Side-chain replacements in a minibinder against bacterial cytochrome c

The binder covered a largely helical surface of its target, a bacterial cytochrome c. There, methionine, leucine and aromatic side chains formed a nonpolar patch among lysines, acidic residues and amides. No binding measurements entered this account, and every structure and outcome in it is a prediction.

Target sequence: MKKTLKKLALVSMITMLSSSIFASEMKKGVEELSPEVRVLLVKEMQGIEQGMKDVFSYIIAGNWPEVKKIAVKIKESYILKQNLTKEQAHELDVKLPKGFLELDGKFHNQAGMLSHAADMENTELANFYTYKMQESCISCHSTYAQSKFPLFSKTLAEDVHSH

Starting sequence of the 79-residue binder: GALEEFKKMSPKDQLKLIRKLLKMSKKGKLSSAEQRDLGEFMMDFFMKYPDFLDRFFKSFLKDDDDEFDDILDDLEDEE

Predicted starting complex, target first:
């Protein structure tokens, strides 16, 4: 009886460990950052989210000065660039996947394009770049931040909603 | 499609086309499909040449042909 319970507990532990290793390998990204740098990243993402919501409303209202203001703020908020030490910037370069950094650069370039669309009061280009910015958010979150956004992962989403 | 043909052009010809299309867009002369093509061309170009972005748009808004010619000359030197 004791030997059988010991074998069952051991098998359960091995199974859980295998699942953790598989999940960890699929999530190379923001989880690799030190806590201090991760807190700065989260703060930046919250600011960008609010900016994206406000841009939607200002485009609809034709408030091009406010669209420009937010677009410039997003462009210049380039992930942690303004508030990082050299050591923290190096941490980002070595710990974040190259694809993450490329998507971040693309997103901030798109914000620059949106700021110029606002200067021209060009509704179709403003809508186009806002759409491309949202695509960049989704691509980065679904690829490199599934632990934060588990509904992009079939495995993690099933765990959240299994009842 | 249109983006693949754009990519085959020289950087100078790419930026000249962007400027022409942007002028047409300002006059309301582009279809919705052409506006999307313009957006794709600008995104592709300024991802490759990000240092020219603000300078180009400043020259465009001021309708400054001399500054645009200087931009084209500097762009050739990036090759």
């Amino acid at each position: 009886m004791k030997k059988t319970l010991k074998k069952l507990a051991l098998v359960s532990m091995i199974t859980m460990l295998s699942s953790s290793i598989f999940a960890s390998e699929m999530k190379k990204g923001v989880e690799e950052l030190s806590p201090e740098v991760r807190v700065l990243l989260v703060k930046e993402m919250q600011g960008i989210e609010q900016g994206m919501k406000d841009v939607f409303s200002y485009i609809i209202a034709g408030n091009w000065p406010e669209v420009k203001k937010i677009a410039v703020k997003i462009k210049e908020s380039y992930i942690l660039k303004q508030n990082l030490t050299k050591e923290q910037a190096h941490e980002l370069d070595v710990k974040l996947p190259k694809g993450f950094l490329e998507l971040d650069g693309k997103f901030h370039n798109q914000a620059g394009m949106l700021s110029h669309a606002a200067d021209m009061e060009n509704t179709e280009l403003a809508n186009f770049y806002t759409y491309k910015m949202q695509e960049s958010c989704i691509s980065c979150h679904s690829t490199y931040a599934q632990s934060k956004f588990p509904l992009f992962s079939k495995t993690l989403a099933e765990d959240v909603h299994s009842h | 499609g249109a983006l693949e043909e754009f990519k085959k052009m020289s950087p100078k010809d790419q930026l000249k086309l962007i400027r022409k299309l942007l002028k047409m867009s300002k006059k309301g002369k582009l279809s919705s499909a052409e506006q999307r093509d313009l957006g794709e061309f600008m995104m592709d170009f300024f991802m490759k040449y990000p240092d020219f972005l603000d300078r180009f748009f400043k020259s465009f808004l001021k309708d400054d042909d001399d500054e645009f010619d200087d931009i084209l000359d500097d762009l050739e030197d990036e090759e």

In the starting design, helix 2 of the binder reached target Met120 and Asn122. Helix 3 crossed the site from target Lys106 and Asn109 to Phe128, Tyr129 and Lys132, while helix 4 lay against target Lys75, Met113, His116 and Met120. Each trial made one replacement in the running best, initially the starting design, and was judged against it.

1. In simulations of the complex, the S25D variant was predicted to bind less favorably than the running best. Ser25, in binder helix 2, had formed a hydrogen bond with Asn122 in a target loop, whereas the aspartate variant could not be placed reliably on the target. Aspartate adds a charge and cannot donate a hydrogen bond as a hydroxyl can, and either difference may have mattered. Ser25 was kept.

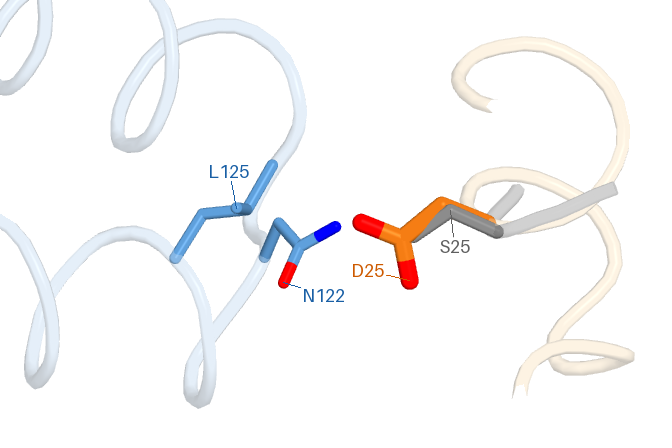
S25D is laid onto the earlier design's pose, with the old side chain gray, the new one orange, and target Asn122 and Leu125 blue. These views use one predicted model apiece and draw its polar contacts as dashes; the description keeps to bonds found in a majority of the models.

2. Variant M47N was predicted to be roughly affinity-preserving. Met47, in binder helix 3, had rested against target Lys106 and Asn109, and the shorter asparagine only grazed Asn109. The lost packing against these polar residues was apparently worth little. With no gain from the replacement, Met47 stayed.

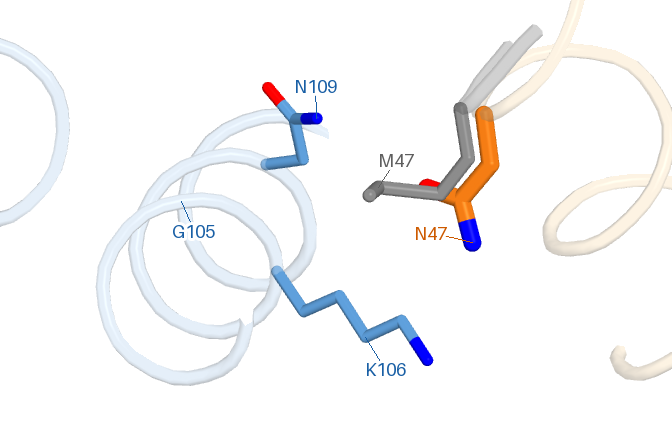
M47N is shown with target Gly105, Lys106 and Asn109.

3. With D54E, the modeled hold of the binder on the target was essentially unchanged. Asp54, in binder helix 4, had made a salt bridge with target Lys75 and a hydrogen bond with His116. Glutamate reproduced both, suggesting that the site could accommodate a carboxylate on a longer side chain. The running best retained Asp54.

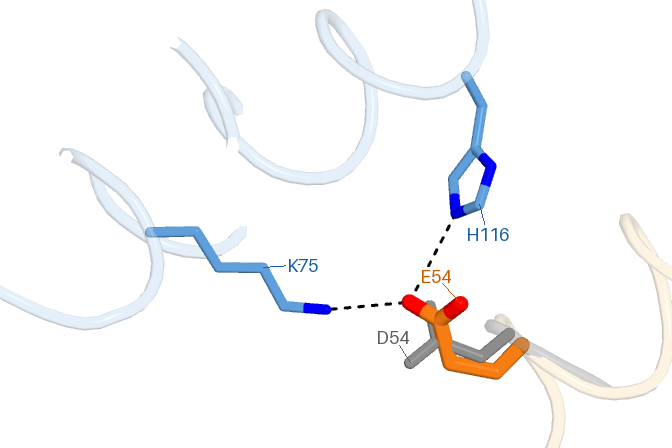
D54E is shown with target Lys75 and His116.

4. The predicted effect of G39Y was to weaken the interaction with the target. Gly39, in binder helix 3, had approached closely enough for its backbone to form a hydrogen bond with target Tyr129. The tyrosine variant gave no dependable bound arrangement. Glycine has only a hydrogen for a side chain, and an aromatic ring probably found too little room in its place. Gly39 was retained.

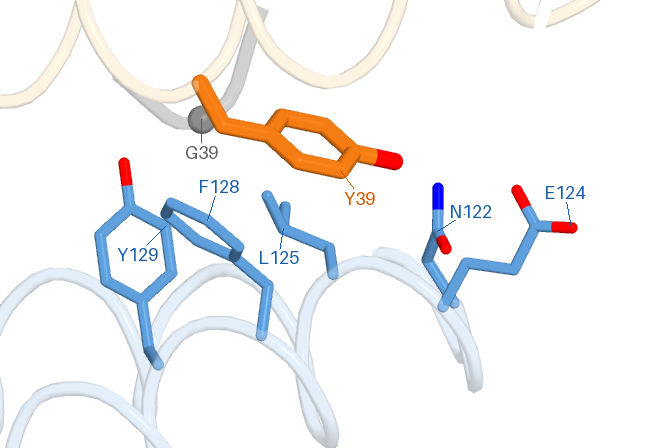
G39Y is shown with target Asn122, Glu124, Leu125, Phe128 and Tyr129.

5. Modeling suggested that, upon F60D, the binder kept about the same affinity for the target. Phe60, in binder helix 4, had only brushed target Met120, and aspartate made no lasting contact with the target. The tolerance of so different a side chain implied that the position contributed little in this design. Phe60 remained.

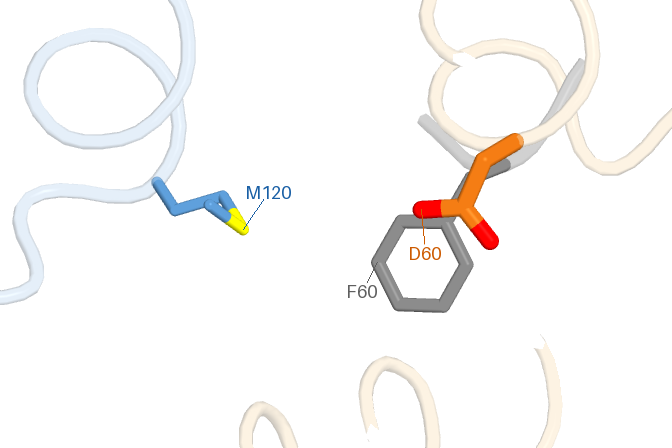
F60D is shown with target Met120.

6. In the modeled complex, the G39M variant was predicted to bind less favorably than the running best. Where binder Gly39 had offered a backbone hydrogen bond to target Tyr129, methionine left the placement of the binder uncertain. Even a flexible, unbranched side chain thus seemed too large for this close approach, and the replacement was discarded.

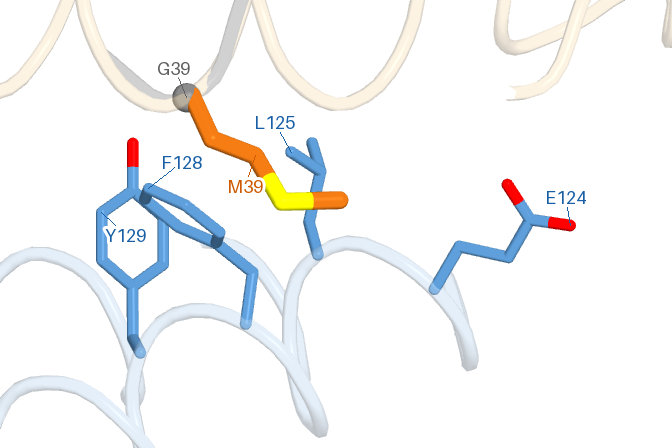
G39M is laid onto the earlier design's pose, beside target Glu124, Leu125, Phe128 and Tyr129.

7. Variant L61M was computed to be affinity-enhancing. Leu61, in binder helix 4, had made only glancing contact with target Asp119 and Met120, whereas methionine settled against Met120. Its longer, more flexible chain plausibly reached nonpolar surface that branched leucine could not cover. The variant became the running best.

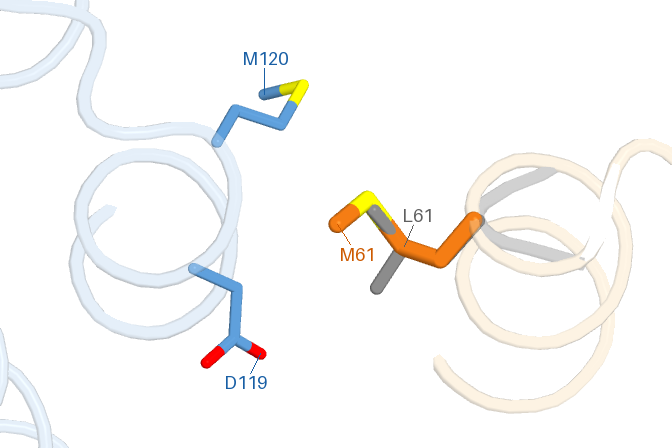
L61M is shown with target Asp119 and Met120.

8. With D54S, the predicted hold of the binder on the target loosened greatly. The replacement removed the binder carboxylate that had engaged target Lys75 and His116, and no trustworthy complex emerged. Serine can form hydrogen bonds, but it is short and neutral. Together with the tolerance of glutamate, this pointed to a need for negative charge within reach of Lys75. Asp54 was kept.

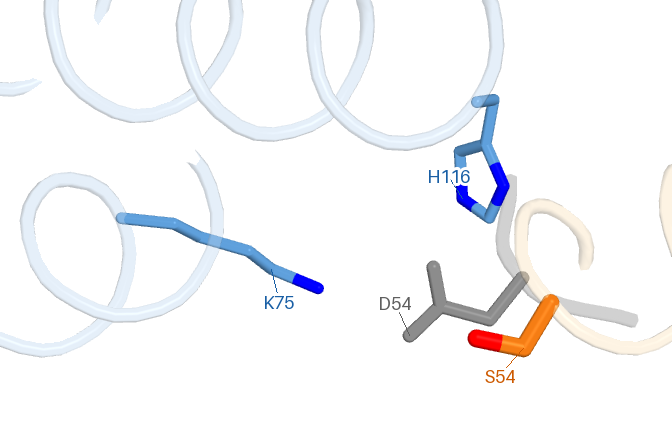
D54S is shown with target Lys75 and His116.

9. The modeled effect of G39I was to weaken the interaction severely. The backbone hydrogen bond between binder Gly39 and target Tyr129 could no longer be assessed, because the variant had no well-defined position on the target. Isoleucine branches at its beta carbon, and bulk so near the backbone may explain why it cost more than tyrosine or methionine had. Gly39 again stayed.

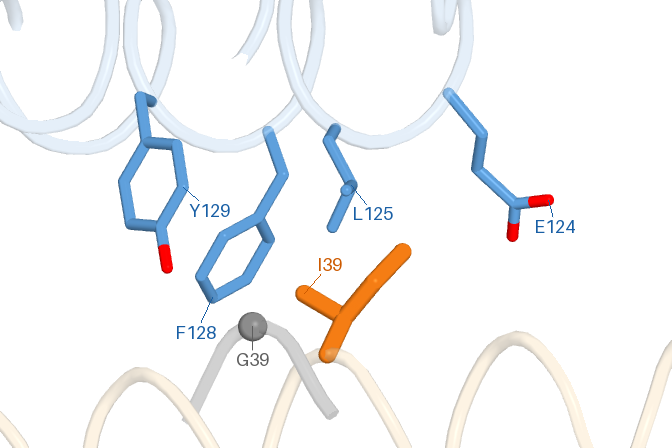
G39I is shown with target Glu124, Leu125, Phe128 and Tyr129.

10. Modeling suggested that, upon M43Y, the binder lost affinity for the target. Met43, in binder helix 3, had lain against target Gln110 and Lys132. Tyrosine preserved those contacts, reached target Phe128 and formed a hydrogen bond with Gln110. Elsewhere, however, binder Met42 lost its packing against target Met113, and binder Phe46 lost its backbone hydrogen bond to target Asn109. The ring seemed to have been accommodated at the expense of its neighbors, and it was not carried forward.

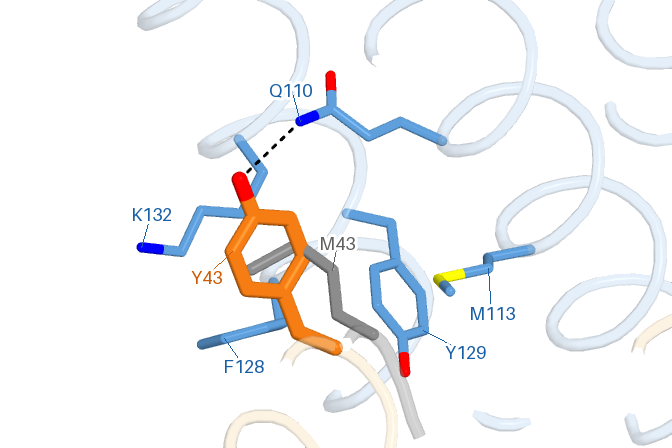
M43Y is shown with target Gln110, Met113, Phe128, Tyr129 and Lys132.

11. In simulations, the D54K variant was computed to bind far less favorably than the running best. Binder Asp54 had paired with target Lys75 and His116, but with lysine the binder could not be positioned with any certainty. Repulsion from Lys75 may have contributed, although the result with neutral serine suggested that losing the carboxylate was damaging enough. The replacement was rejected.

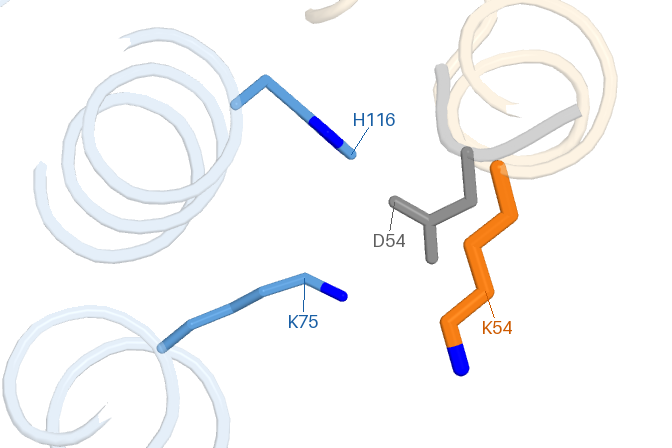
D54K is shown with target Lys75 and His116.

12. Variant F57R was predicted to be strongly affinity-lowering. Phe57, in binder helix 4, had nestled against target Met113, His116 and Met120, and the arginine variant yielded no reliable binding geometry. Methionines and a histidine ring make good partners for an aromatic side chain, whereas a charged guanidinium group would probably be costly to bury among them. Phe57 was retained.

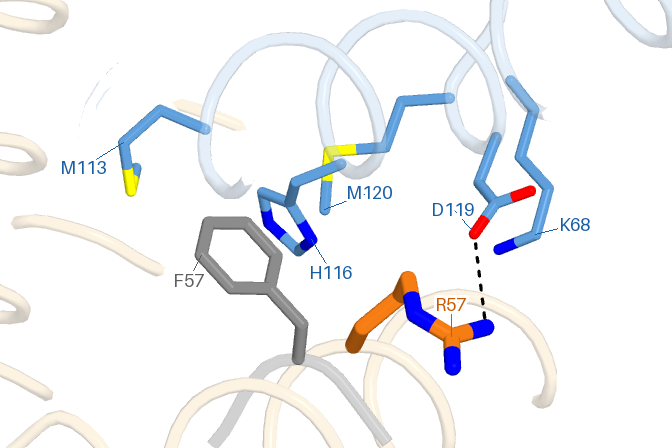
F57R is shown with target Lys68, Met113, His116, Asp119 and Met120.

13. With M43Q, the computed hold of the binder on the target tightened. The packing of binder Met43 against target Gln110 and Lys132 gave way to a hydrogen bond with Gln110. Tyrosine had also bonded to that residue, so the bond alone did not explain the gain. Glutamine, close to methionine in size, probably supplied a polar partner without disturbing nearby contacts. Gln43 joined Met61 in the running best.

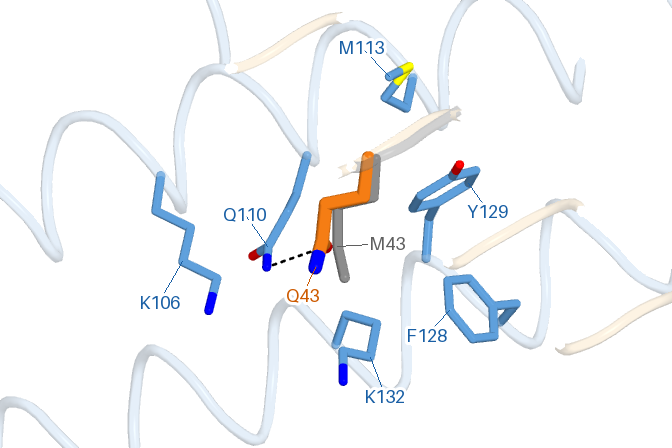
M43Q is shown with target Lys106, Gln110, Met113, Phe128, Tyr129 and Lys132.

14. The predicted effect of L53M was to strengthen the interaction greatly. In the running best, Leu53 of binder helix 4 had packed against target Gly112, Met113 and His116, and methionine touched the same residues. The contacts therefore did not explain the gain, although a flexible chain might have fitted that surface more closely. Met53 was carried forward.

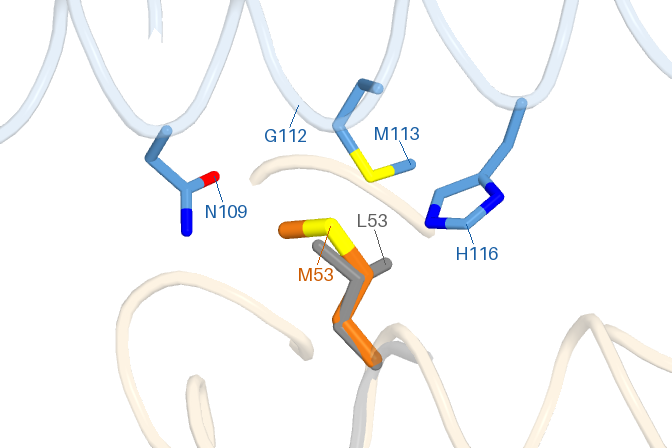
L53M is shown with target Asn109, Gly112, Met113 and His116.

15. Modeling suggested that, upon L22F, the binder lost a great deal of affinity for the target. Leu22, in binder helix 2, had rested on target Met120. Phenylalanine kept that contact and extended to target Leu125, but binder Leu38 lost its own packing against Leu125. The larger ring may have crowded out a neighbor that already fitted well. Leu22 was kept.

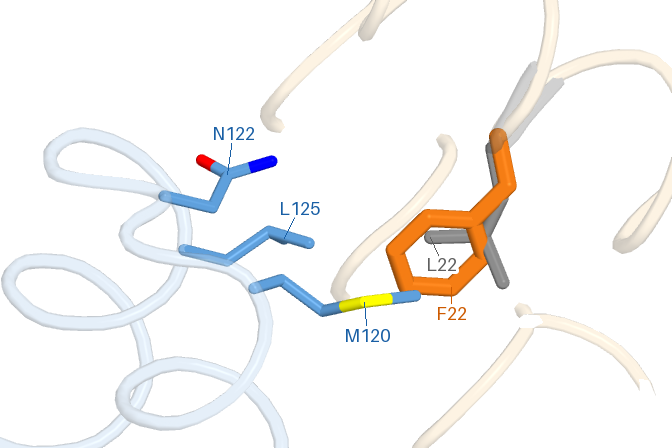
L22F is shown with target Met120, Asn122 and Leu125.

The best design overall combined M43Q, L53M and L61M. It was predicted to bind far more favorably than the starting design, and its interface was modeled with confidence.

Final sequence: GALEEFKKMSPKDQLKLIRKLLKMSKKGKLSSAEQRDLGEFMQDFFMKYPDFMDRFFKSFMKDDDDEFDDILDDLEDEE

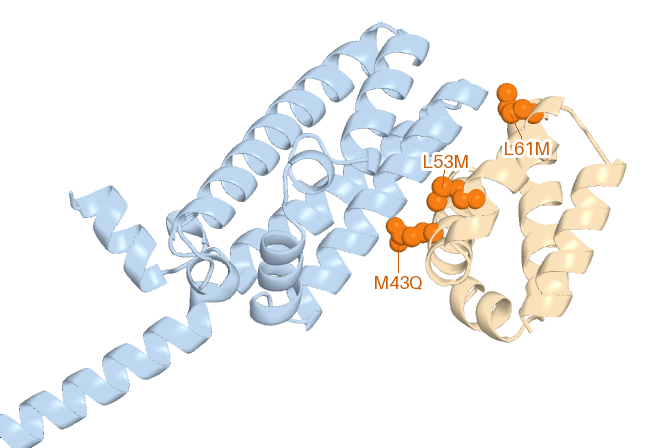
The whole final complex is shown with the target pale blue, the binder pale orange, and the side chains changed by M43Q, L53M and L61M as orange spheres.

Taken together, the predictions favored a binder that covered target Met113, His116 and Met120 with nonpolar side chains: phenylalanine at binder position 57, methionine at 53 and 61, and leucine at 22. Binder Leu38, Met42 and Phe46 extended the packing, and Glu40 paired with target Lys132, but these positions were not varied. Among the polar contacts, the models favored a carboxylate at binder position 54 for target Lys75 and His116, glutamine at 43 for target Gln110, and serine at 25 for target Asn122. Glycine was preferred at 39, where the binder backbone met target Tyr129, while positions 47 and 60 each tolerated the one polar replacement tried. The changes to avoid, on these predictions, were added bulk at 39, aromatic rings at 22 or 43, aspartate at 25, arginine at 57, and loss of the negative charge at 54.